User: The target is a bacterial protein of the glyoxalase/bleomycin resistance protein/dioxygenase superfamily: MRDPIFNETLQLGIVVRDLEATVRRYEEDYGIGPWTFAQIDLGEANNYREYGRPDERSNRIAVAWVGQVMWELIEPLDEEGIFAHFLSEKGEGIHHVAVGTPNFYETVAGTERENKLMLSCEFSGIDIAYLDTQRNLGVTIEIASGMPGDREDSDVT

The starting design is a 67-residue minibinder: ELIRISGMSQEPEDEDHFAVRIKVKNPEDVEDMERLVEGLVFSVRKFEVVGVEKEPDNTVVFRYRRR

This is the structural model for those sequences.
């Protein structure tokens, strides 16, 4: 049995067309909330890339805790890019799942060699990657670096 | 109120502590910022916040200690 590559579900990413209207439905119809809103701007400052190409994107997001998993609603503000293409091809829906991994850089290197690295960006000490896994797993996998002190594979043997 | 994030970083301080710095355009709602950090910075989920401070240049610092 091989060691697990992914070991914890951390976040569910959902792409939507109208962030505020969607949040209202979550709250009013299902009692999911409270939601915190932000805008995330990605570009040169965080070495943002889609499929290895530098790019700039802005997204409005809303996050809420549902148990120990954060639900993230994402409204893309650009008419191109991975989220805009998702809306065009699939409509609104679940885009990605963020999972814990002790092997971030090894996983990214392998994924990049296969041209399957959908997204990468860097926030000094926090690196993020989306793996192009929709076709073979049914969902895009998100992983992040920066899990210091929790890695058991750092033993000296 | 819209929190607009323009920068974020994580820096170890010692074996059991680290800090997350978040640069925002409107640094007034620290509670909402803490929720965002906990959702977006996965490493903090095994730590607890033990300090919050504001620095110049619209930066809020969240200090974490291992649970």
């Amino acid at each position: 049995m091989r060691d697990p590559i992914f070991n914890e579900t951390l976040q569910l990413g959902i792409v939507v067309r109208d962030l505020e209207a969607t949040v209202r439905r979550y709250e009013e119809d299902y009692g999911i909330g409270p939601w915190t809103f932000a805008q995330i701007d990605l570009g040169e400052a965080n070495n943002y890339r889609e499929y290895g190409r530098p790019d700039e994107r802005s997204n409005r997001i809303a996050v809420a805790w549902v148990g120990q998993v954060m639900w993230e609603l994402i409204e893309p503000l650009d008419e191109e890019g991975i989220f805009a293409h998702f809306l065009s091809e699939k409509g609104e829906g679940i885009h990605h799942v963020a999972v814990g991994t002790p092997n971030f850089y090894e996983t990214v290197a392998g994924t990049e060699r296969e041209n399957k690295l959908m997204l990468s960006c860097e926030f000094s000490g926090i690196d993020i990657a989306y793996l192009d896994t929709q076709r073979n797993l049914g969902v895009t996998i998100e992983i992040a670096s920066g899990m210091p002190g929790d890695r058991e594979d750092s033993d000296v043997t | 109120e819209l929190i607009r994030i323009s920068g974020m970083s994580q820096e170890p301080e010692d074996e059991d502590h680290f800090a997350v710095r978040i640069k925002v355009k409107n640094p007034e709602d620290v509670e909402d910022m803490e929720r965002l950090v906990e959702g977006l910075v996965f490493s903090v989920r095994k730590f607890e916040v033990v300090g919050v401070e504001k620095e110049p240049d619209n930066t809020v610092v969240f200090r974490y200690r291992r649970r």

Where do they meet?

Reply: The site consists mostly of target strands. The binder's N-terminal loop pairs with the backbone of target Gln39, and its first strand meets target Ser124. Its first helix lies against target Thr36 and Ala38, while its second reaches target Leu10, Trp65 and Met147. All structures and binding outcomes here are computed predictions, not measurements.

User: What happens with Gln10Leu and Glu38Leu in the binder?

Reply: The pair is predicted to impair binding relative to the start. Binder Gln10, in the first strand, makes a backbone hydrogen bond with target Ser124 and touches target Ile126, while Glu38 in the first helix grazes target Trp65. The variant has no reliable pose, so the cause is unclear.

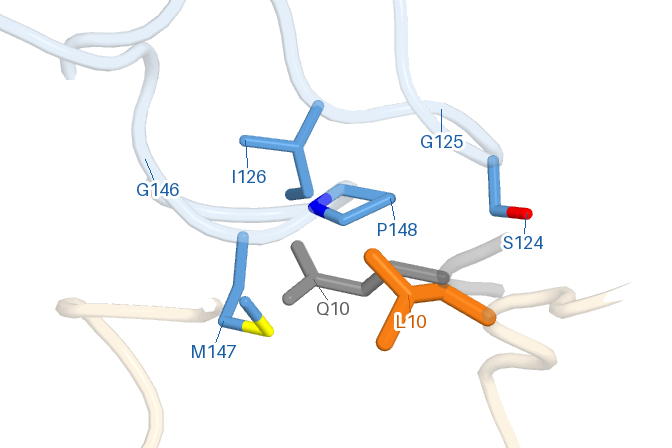
Gln10Leu near target Ser124, Ile126 and Met147, with the old side chain gray, the new one orange and target residues blue. Throughout, dashed lines are the polar contacts of just the one model drawn; the text follows the consensus of the predictions, so the two can differ.

User: What about Glu1Leu, Phe42Tyr and Arg45Asn?

Reply: These are predicted to be severely damaging. Binder Glu1 has no lasting contact, but in the second helix Phe42 nestles among target Leu10, Gln11, Ala98, Glu142 and Ala144. Binder Arg45 hydrogen-bonds to the backbone of target Leu10 and leans on target Trp65. An added hydroxyl may crowd the ring's site, and asparagine may lack arginine's reach, though the new contacts are uncertain.

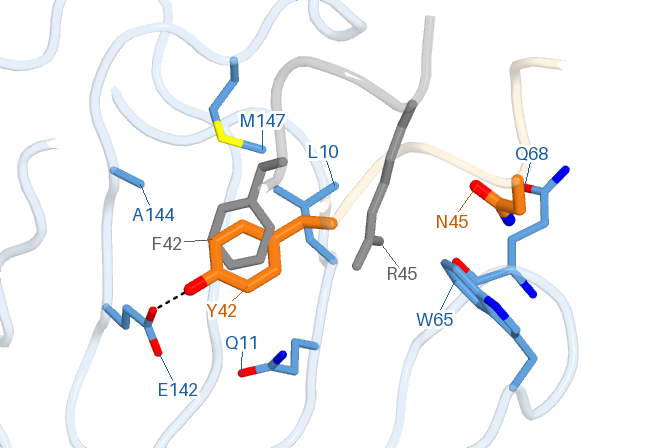
Phe42Tyr and Arg45Asn near target Leu10, Gln11 and Trp65.

User: And Ile3Arg, Arg45Lys and Arg66Thr?

Reply: Binding is predicted to suffer. Binder Ile3 rests on target Ala38, and Arg66, in the binder's last strand, forms a salt bridge with target Asp150. Threonine cannot supply that charge, and lysine keeps the charge of Arg45 without its broad hydrogen-bonding group. No dependable pose shows which change matters.

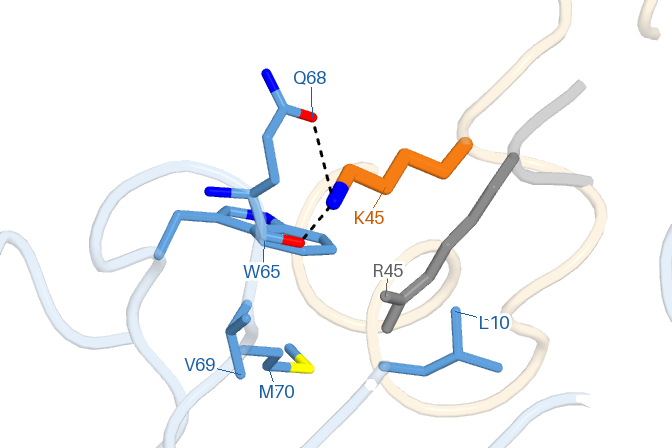
Arg45Lys near target Leu10, Trp65 and Gln68.

User: How do Gln10His, Asp32Tyr and Arg45Leu fare?

Reply: They are predicted to impair binding greatly, leaving the binder's placement uncertain. Asp32, in the binder's first helix, touches target Thr36, where tyrosine would need more room. Leucine at 45 cannot form side-chain hydrogen bonds, and histidine reshapes a residue beside target Ile126. Any of these could contribute.

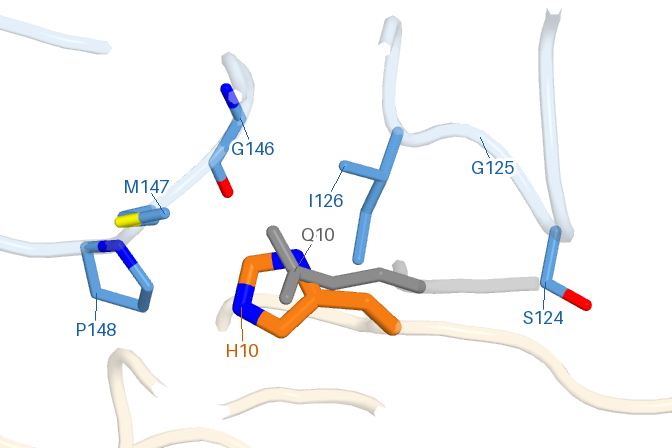
Gln10His near target Ser124, Ile126 and Met147.

User: What do Arg4Leu and Lys46Gln do?

Reply: This variant is predicted to be damaging. Binder Arg4 lies along target Gln39 and forms a salt bridge with target Asp41, while binder Lys46 only brushes target Asp150. Removing positive charges near these aspartates may weaken attraction, although the new arrangement is unresolved.

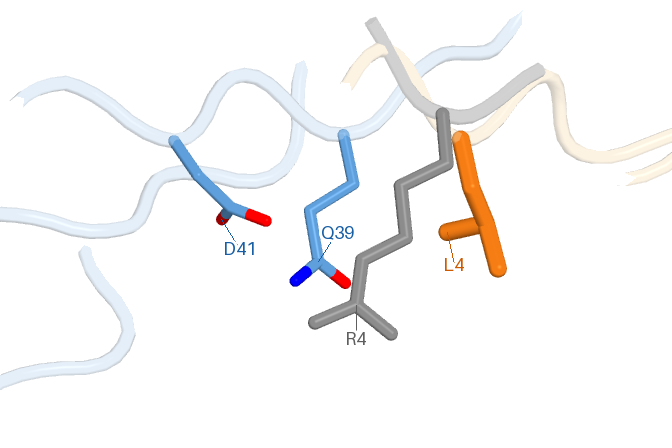
Arg4Leu beside target Gln39 and Asp41.

User: What about Arg45Met, Lys46Phe and Phe47Glu?

Reply: A large impairment is predicted, with no trustworthy pose. Methionine lacks the polar tip that binder Arg45 offers the target backbone. Binder Lys46 and Phe47, where the second helix gives way to a strand, both skim target Asp150, so the more negative sequence might be repelled there.

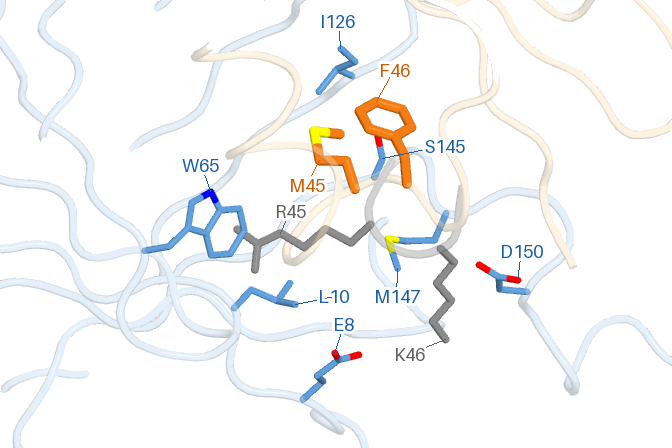
Arg45Met and Lys46Phe, overlaid on the earlier design's pose, near target Leu10, Trp65 and Asp150.

User: And Leu2Tyr with Lys46Ile?

Reply: Together they are predicted to impair binding. Leu2, in the binder's opening loop, sits against target Ala38, and tyrosine may fit less well there. Isoleucine at 46 removes a charge and is less suited to a helix. Both explanations are tentative because the variant cannot be placed reliably.

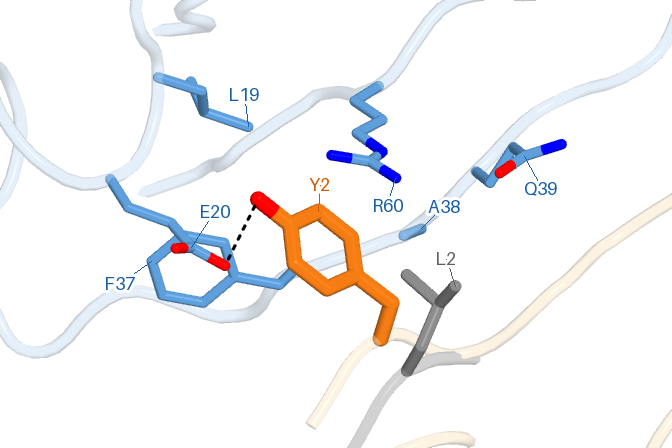
Leu2Tyr near target Phe37, Ala38 and Gln39.

User: What comes of Gly39Ala with Phe42Pro?

Reply: The combination is predicted to be damaging. Gly39, in the binder's first helix, hydrogen-bonds through its backbone to target Gln11, which alanine could also do. Proline removes the well-surrounded ring at 42 and constrains the backbone, making it the likelier cause, though no clear pose confirms this.

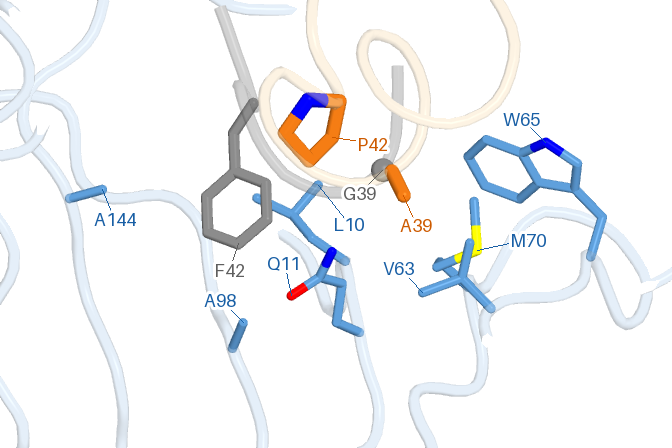
Phe42Pro and Gly39Ala near target Leu10, Gln11, Val63 and Met70.

User: How about Arg35Glu and Glu38Lys?

Reply: Reversing these charges is predicted to impair binding. In the binder's first helix, Arg35 has only glancing contact with target Thr36 and Met70, as Glu38 does with target Trp65. Such light contacts do not explain the result, and the new ones are uncertain.

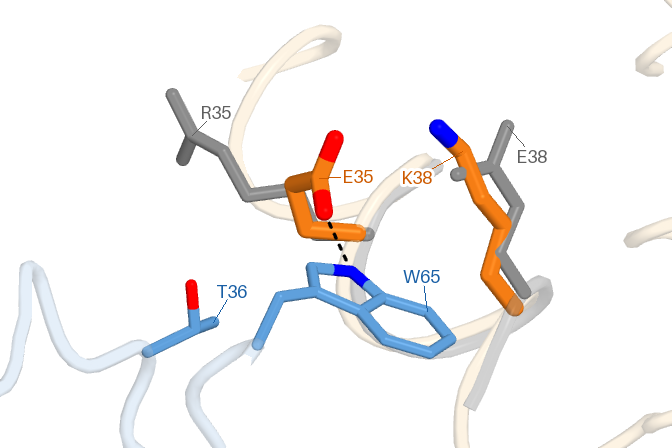
Arg35Glu and Glu38Lys beside target Thr36 and Trp65.

User: And Ile5Arg with Val41Thr?

Reply: Heavy damage to binding is predicted. Binder Ile5 pairs with the backbone of target Gln39 and touches target Ile40, while Val41, between the binder's helices, meets target Ile126. More polar side chains probably suit those nonpolar neighbours poorly, but there is no settled pose to check.

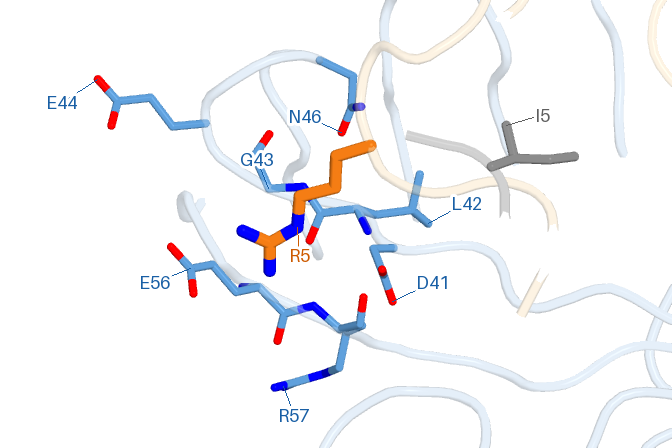
Ile5Arg, overlaid on the earlier design's pose, near target Asp41, Glu44 and Asn46.

User: What happens with Leu36Ile and Gly39Ala?

Reply: The pair is predicted to improve binding, and it replaces the start as the running best. Binder Ile36 touches target Thr36 and Ala38, as leucine did. Binder Ala39 keeps the backbone bond to target Gln11 and adds contact with target Val63 and Met70. Nearby, binder Glu38 gains a hydrogen bond to target Trp65 and binder Arg35 settles against target Thr36, while binder Leu40 leaves target Ile61. Alanine's methyl plausibly fills a small nonpolar gap and steadies the helix, though neither edit is tested alone.

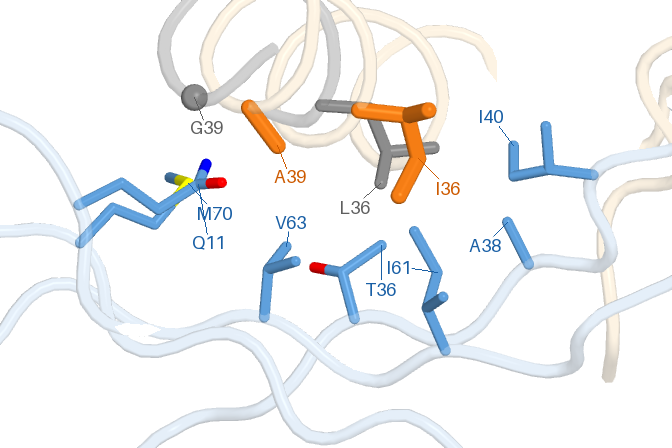
Leu36Ile and Gly39Ala near target Thr36, Ala38, Val63 and Met70.

User: On that background, what do Phe42Pro and Ser43Asn do?

Reply: They are predicted to be strongly damaging. Binder Ser43 touches target Met147, and its replacement's position is unknown because no convincing pose emerges. Proline again removes the ring that reaches from target Leu10 to Ala144, a plausible source of the loss.

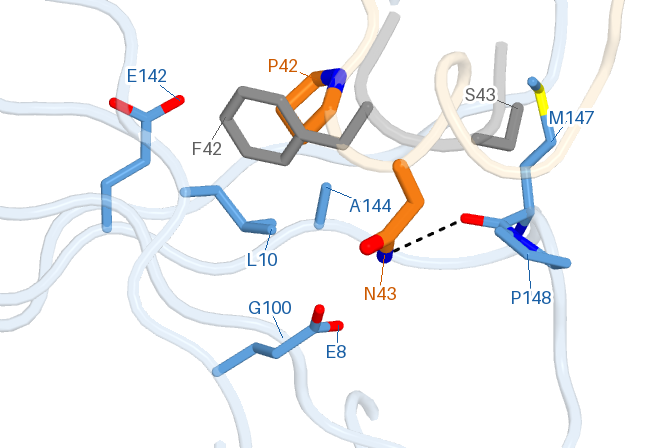
Phe42Pro and Ser43Asn near target Leu10, Ala144 and Met147.

User: What about Arg4Tyr, Phe18Ser and Asp32His?

Reply: Predicted binding falls sharply, and the pose is uncertain. Tyrosine cannot keep the salt bridge to target Asp41, and histidine adds bulk beside target Thr36. Phe18, in the binder's second strand, has no consistent target contact here, so serine might instead disturb the binder's own fold.

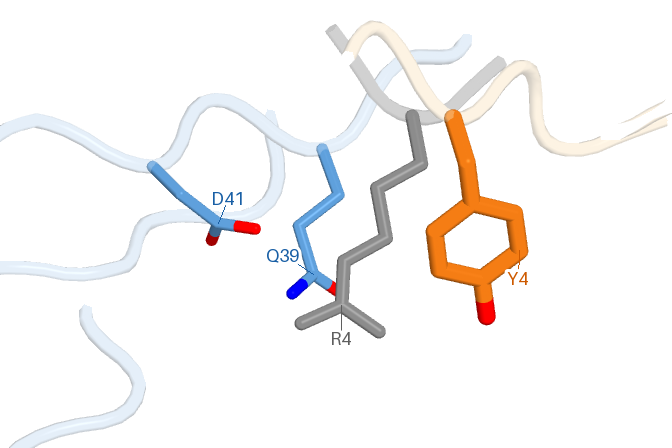
Arg4Tyr beside target Gln39 and Asp41.

User: And Ile3Leu, Asp32Ala and Arg45Glu?

Reply: These are predicted to impair binding severely. Binder Leu3 preserves the contact with target Ala38 and the backbone bond to target Gln39, but binder Ala32 scarcely reaches target Thr36. Binder Glu45 loses arginine's contacts with target Leu10 and Trp65 and merely grazes target Gln68. Binder Val41 also leaves target Ile126. Position 45 is the leading suspect, since glutamate is shorter and cannot donate arginine's hydrogen bonds.

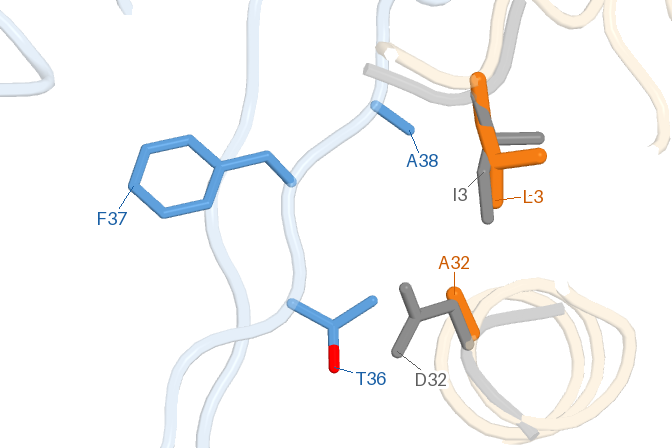
Ile3Leu and Asp32Ala near target Thr36, Phe37 and Ala38.

User: How do Gln10Leu and Glu38Leu fare on the running best?

Reply: Here too they are predicted to be damaging. Binder Leu10 touches target Ser124, Ile126 and Met147 but loses the backbone bond to Ser124. Binder Leu38 lies against target Trp65 and Met70 without glutamate's hydrogen bond. The salt bridge from binder Arg4 also disappears. These losses may outweigh the new hydrogen bonds from binder Asp32 and Arg35 around target Thr36.

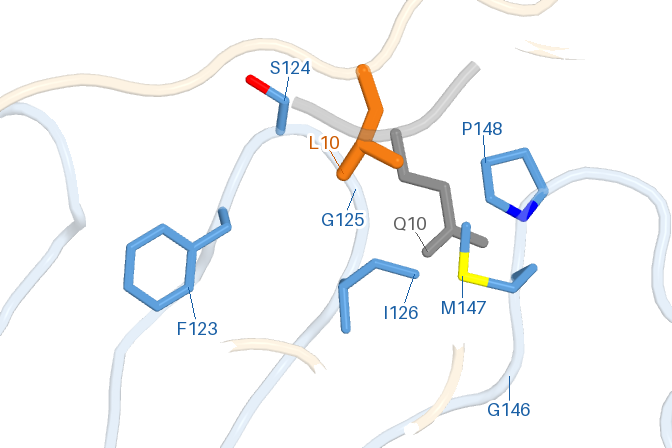
Gln10Leu near target Ser124, Ile126, Met147 and Pro148.

User: What about Ile5Val with Glu13Leu?

Reply: A large loss of binding is predicted. Valine shortens the binder side chain that meets target Ile40, while Glu13, in the binder's first strand, has no persistent target contact. Without a reliable pose, the contacts do not explain so large an effect.

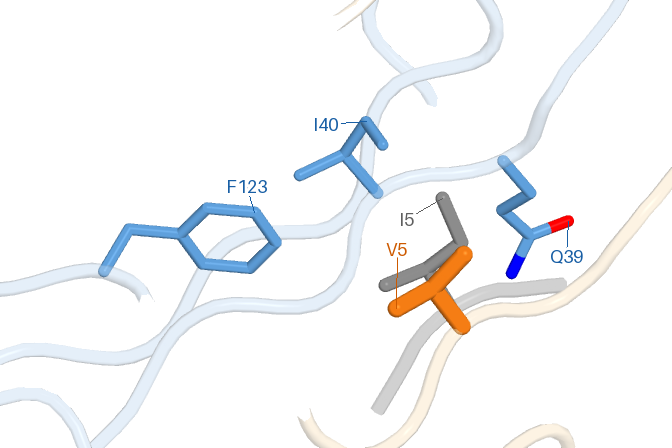
Ile5Val near target Gln39, Ile40 and Phe123.

User: And Met8Phe, Gln10Leu and Arg35Val?

Reply: This variant is predicted to be advantageous and becomes the running best. In the binder's opening loop, Met8 touches target Phe123 and Ile126, whereas Phe8 meets target Phe123 and Ser124 and hydrogen-bonds through its backbone to the latter. Binder Leu10 gives up its own backbone bond but spreads across target Ser124, Ile126, Met147 and Pro148. Binder Val35 stays against target Thr36.

The loop also rearranges: binder Ile5 moves from target Ile40 to Phe123, binder Ser6 gains contacts with target Asp41 and Asn46, and binder Ser9 leaves target Ser124. Better coverage of a largely nonpolar patch may explain the gain, but no single edit can take the credit, particularly as Gln10Leu also appears in variants with poorer predictions.

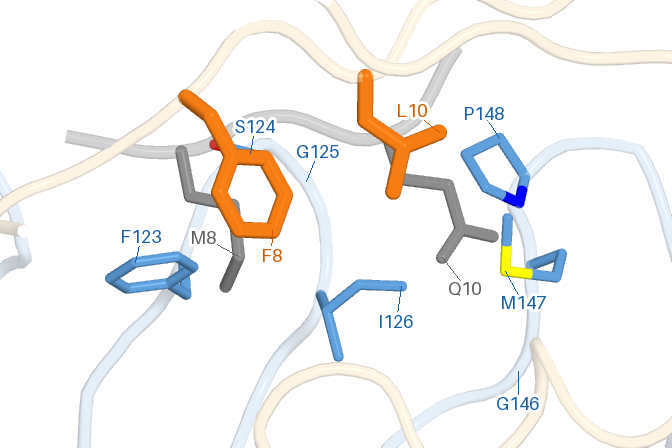
Gln10Leu and Met8Phe near target Phe123, Ser124, Ile126 and Pro148.

User: From there, what do Phe42Ser and Arg66Asn do?

Reply: They are predicted to impair binding greatly. Binder Ser42 retains contact with target Leu10 but loses target Gln11, Ala98, Glu142 and Ala144, whereas binder Asn66 gives up only a faint contact with target Asp150. Other contacts shift, including the loss of those from binder Ser6. The missing ring is the likeliest cause.

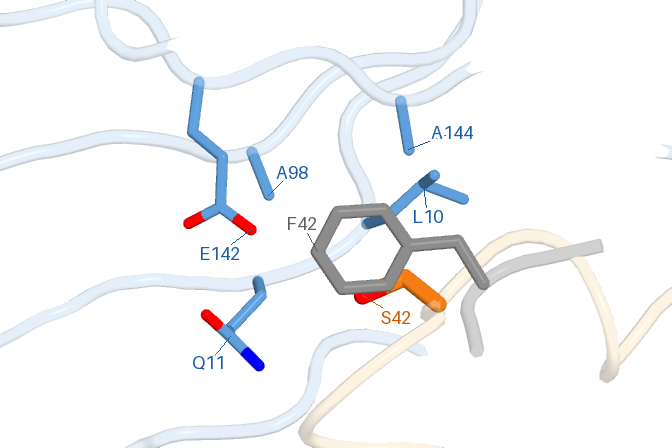
Phe42Ser among target Leu10, Gln11, Ala98, Glu142 and Ala144.

User: Which design is best overall, and what does this target want?

Reply: The best carries Met8Phe, Gln10Leu, Arg35Val, Leu36Ile and Gly39Ala. It has a confidently modelled interface and is predicted to bind far better than the start: ELIRISGFSLEPEDEDHFAVRIKVKNPEDVEDMEVIVEALVFSVRKFEVVGVEKEPDNTVVFRYRRR

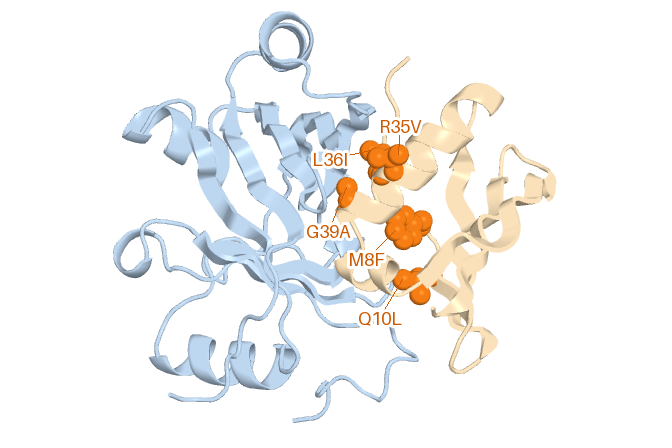
The final complex, with the target pale blue, the binder pale orange and side chains that differ from the start as orange spheres.

The predictions favor a binder anchored by Phe42, whose ring lies across the target's strands, and Arg45, whose long side chain reaches target Trp65 and the backbone of target Leu10 and Gln68. Every variant replacing either fares worse, though always alongside other edits. In the first helix, they favor a small Ala39 against target Val63 and Met70, together with nonpolar Val35 and Ile36 at target Thr36 and a hydrogen-bonding Glu38 at target Trp65.

Near the binder's N-terminus, they favor Ile3 and Ile5 pairing with the target backbone, a positive Arg4 facing target Asp41, and hydrophobic Phe8 and Leu10 covering the patch around target Phe123 and Met147. They disfavor combinations that shrink or hydroxylate the binder's ring at 42, replace its arginine at 45, remove the charge at 4 or 38, or make 5 and 41 polar.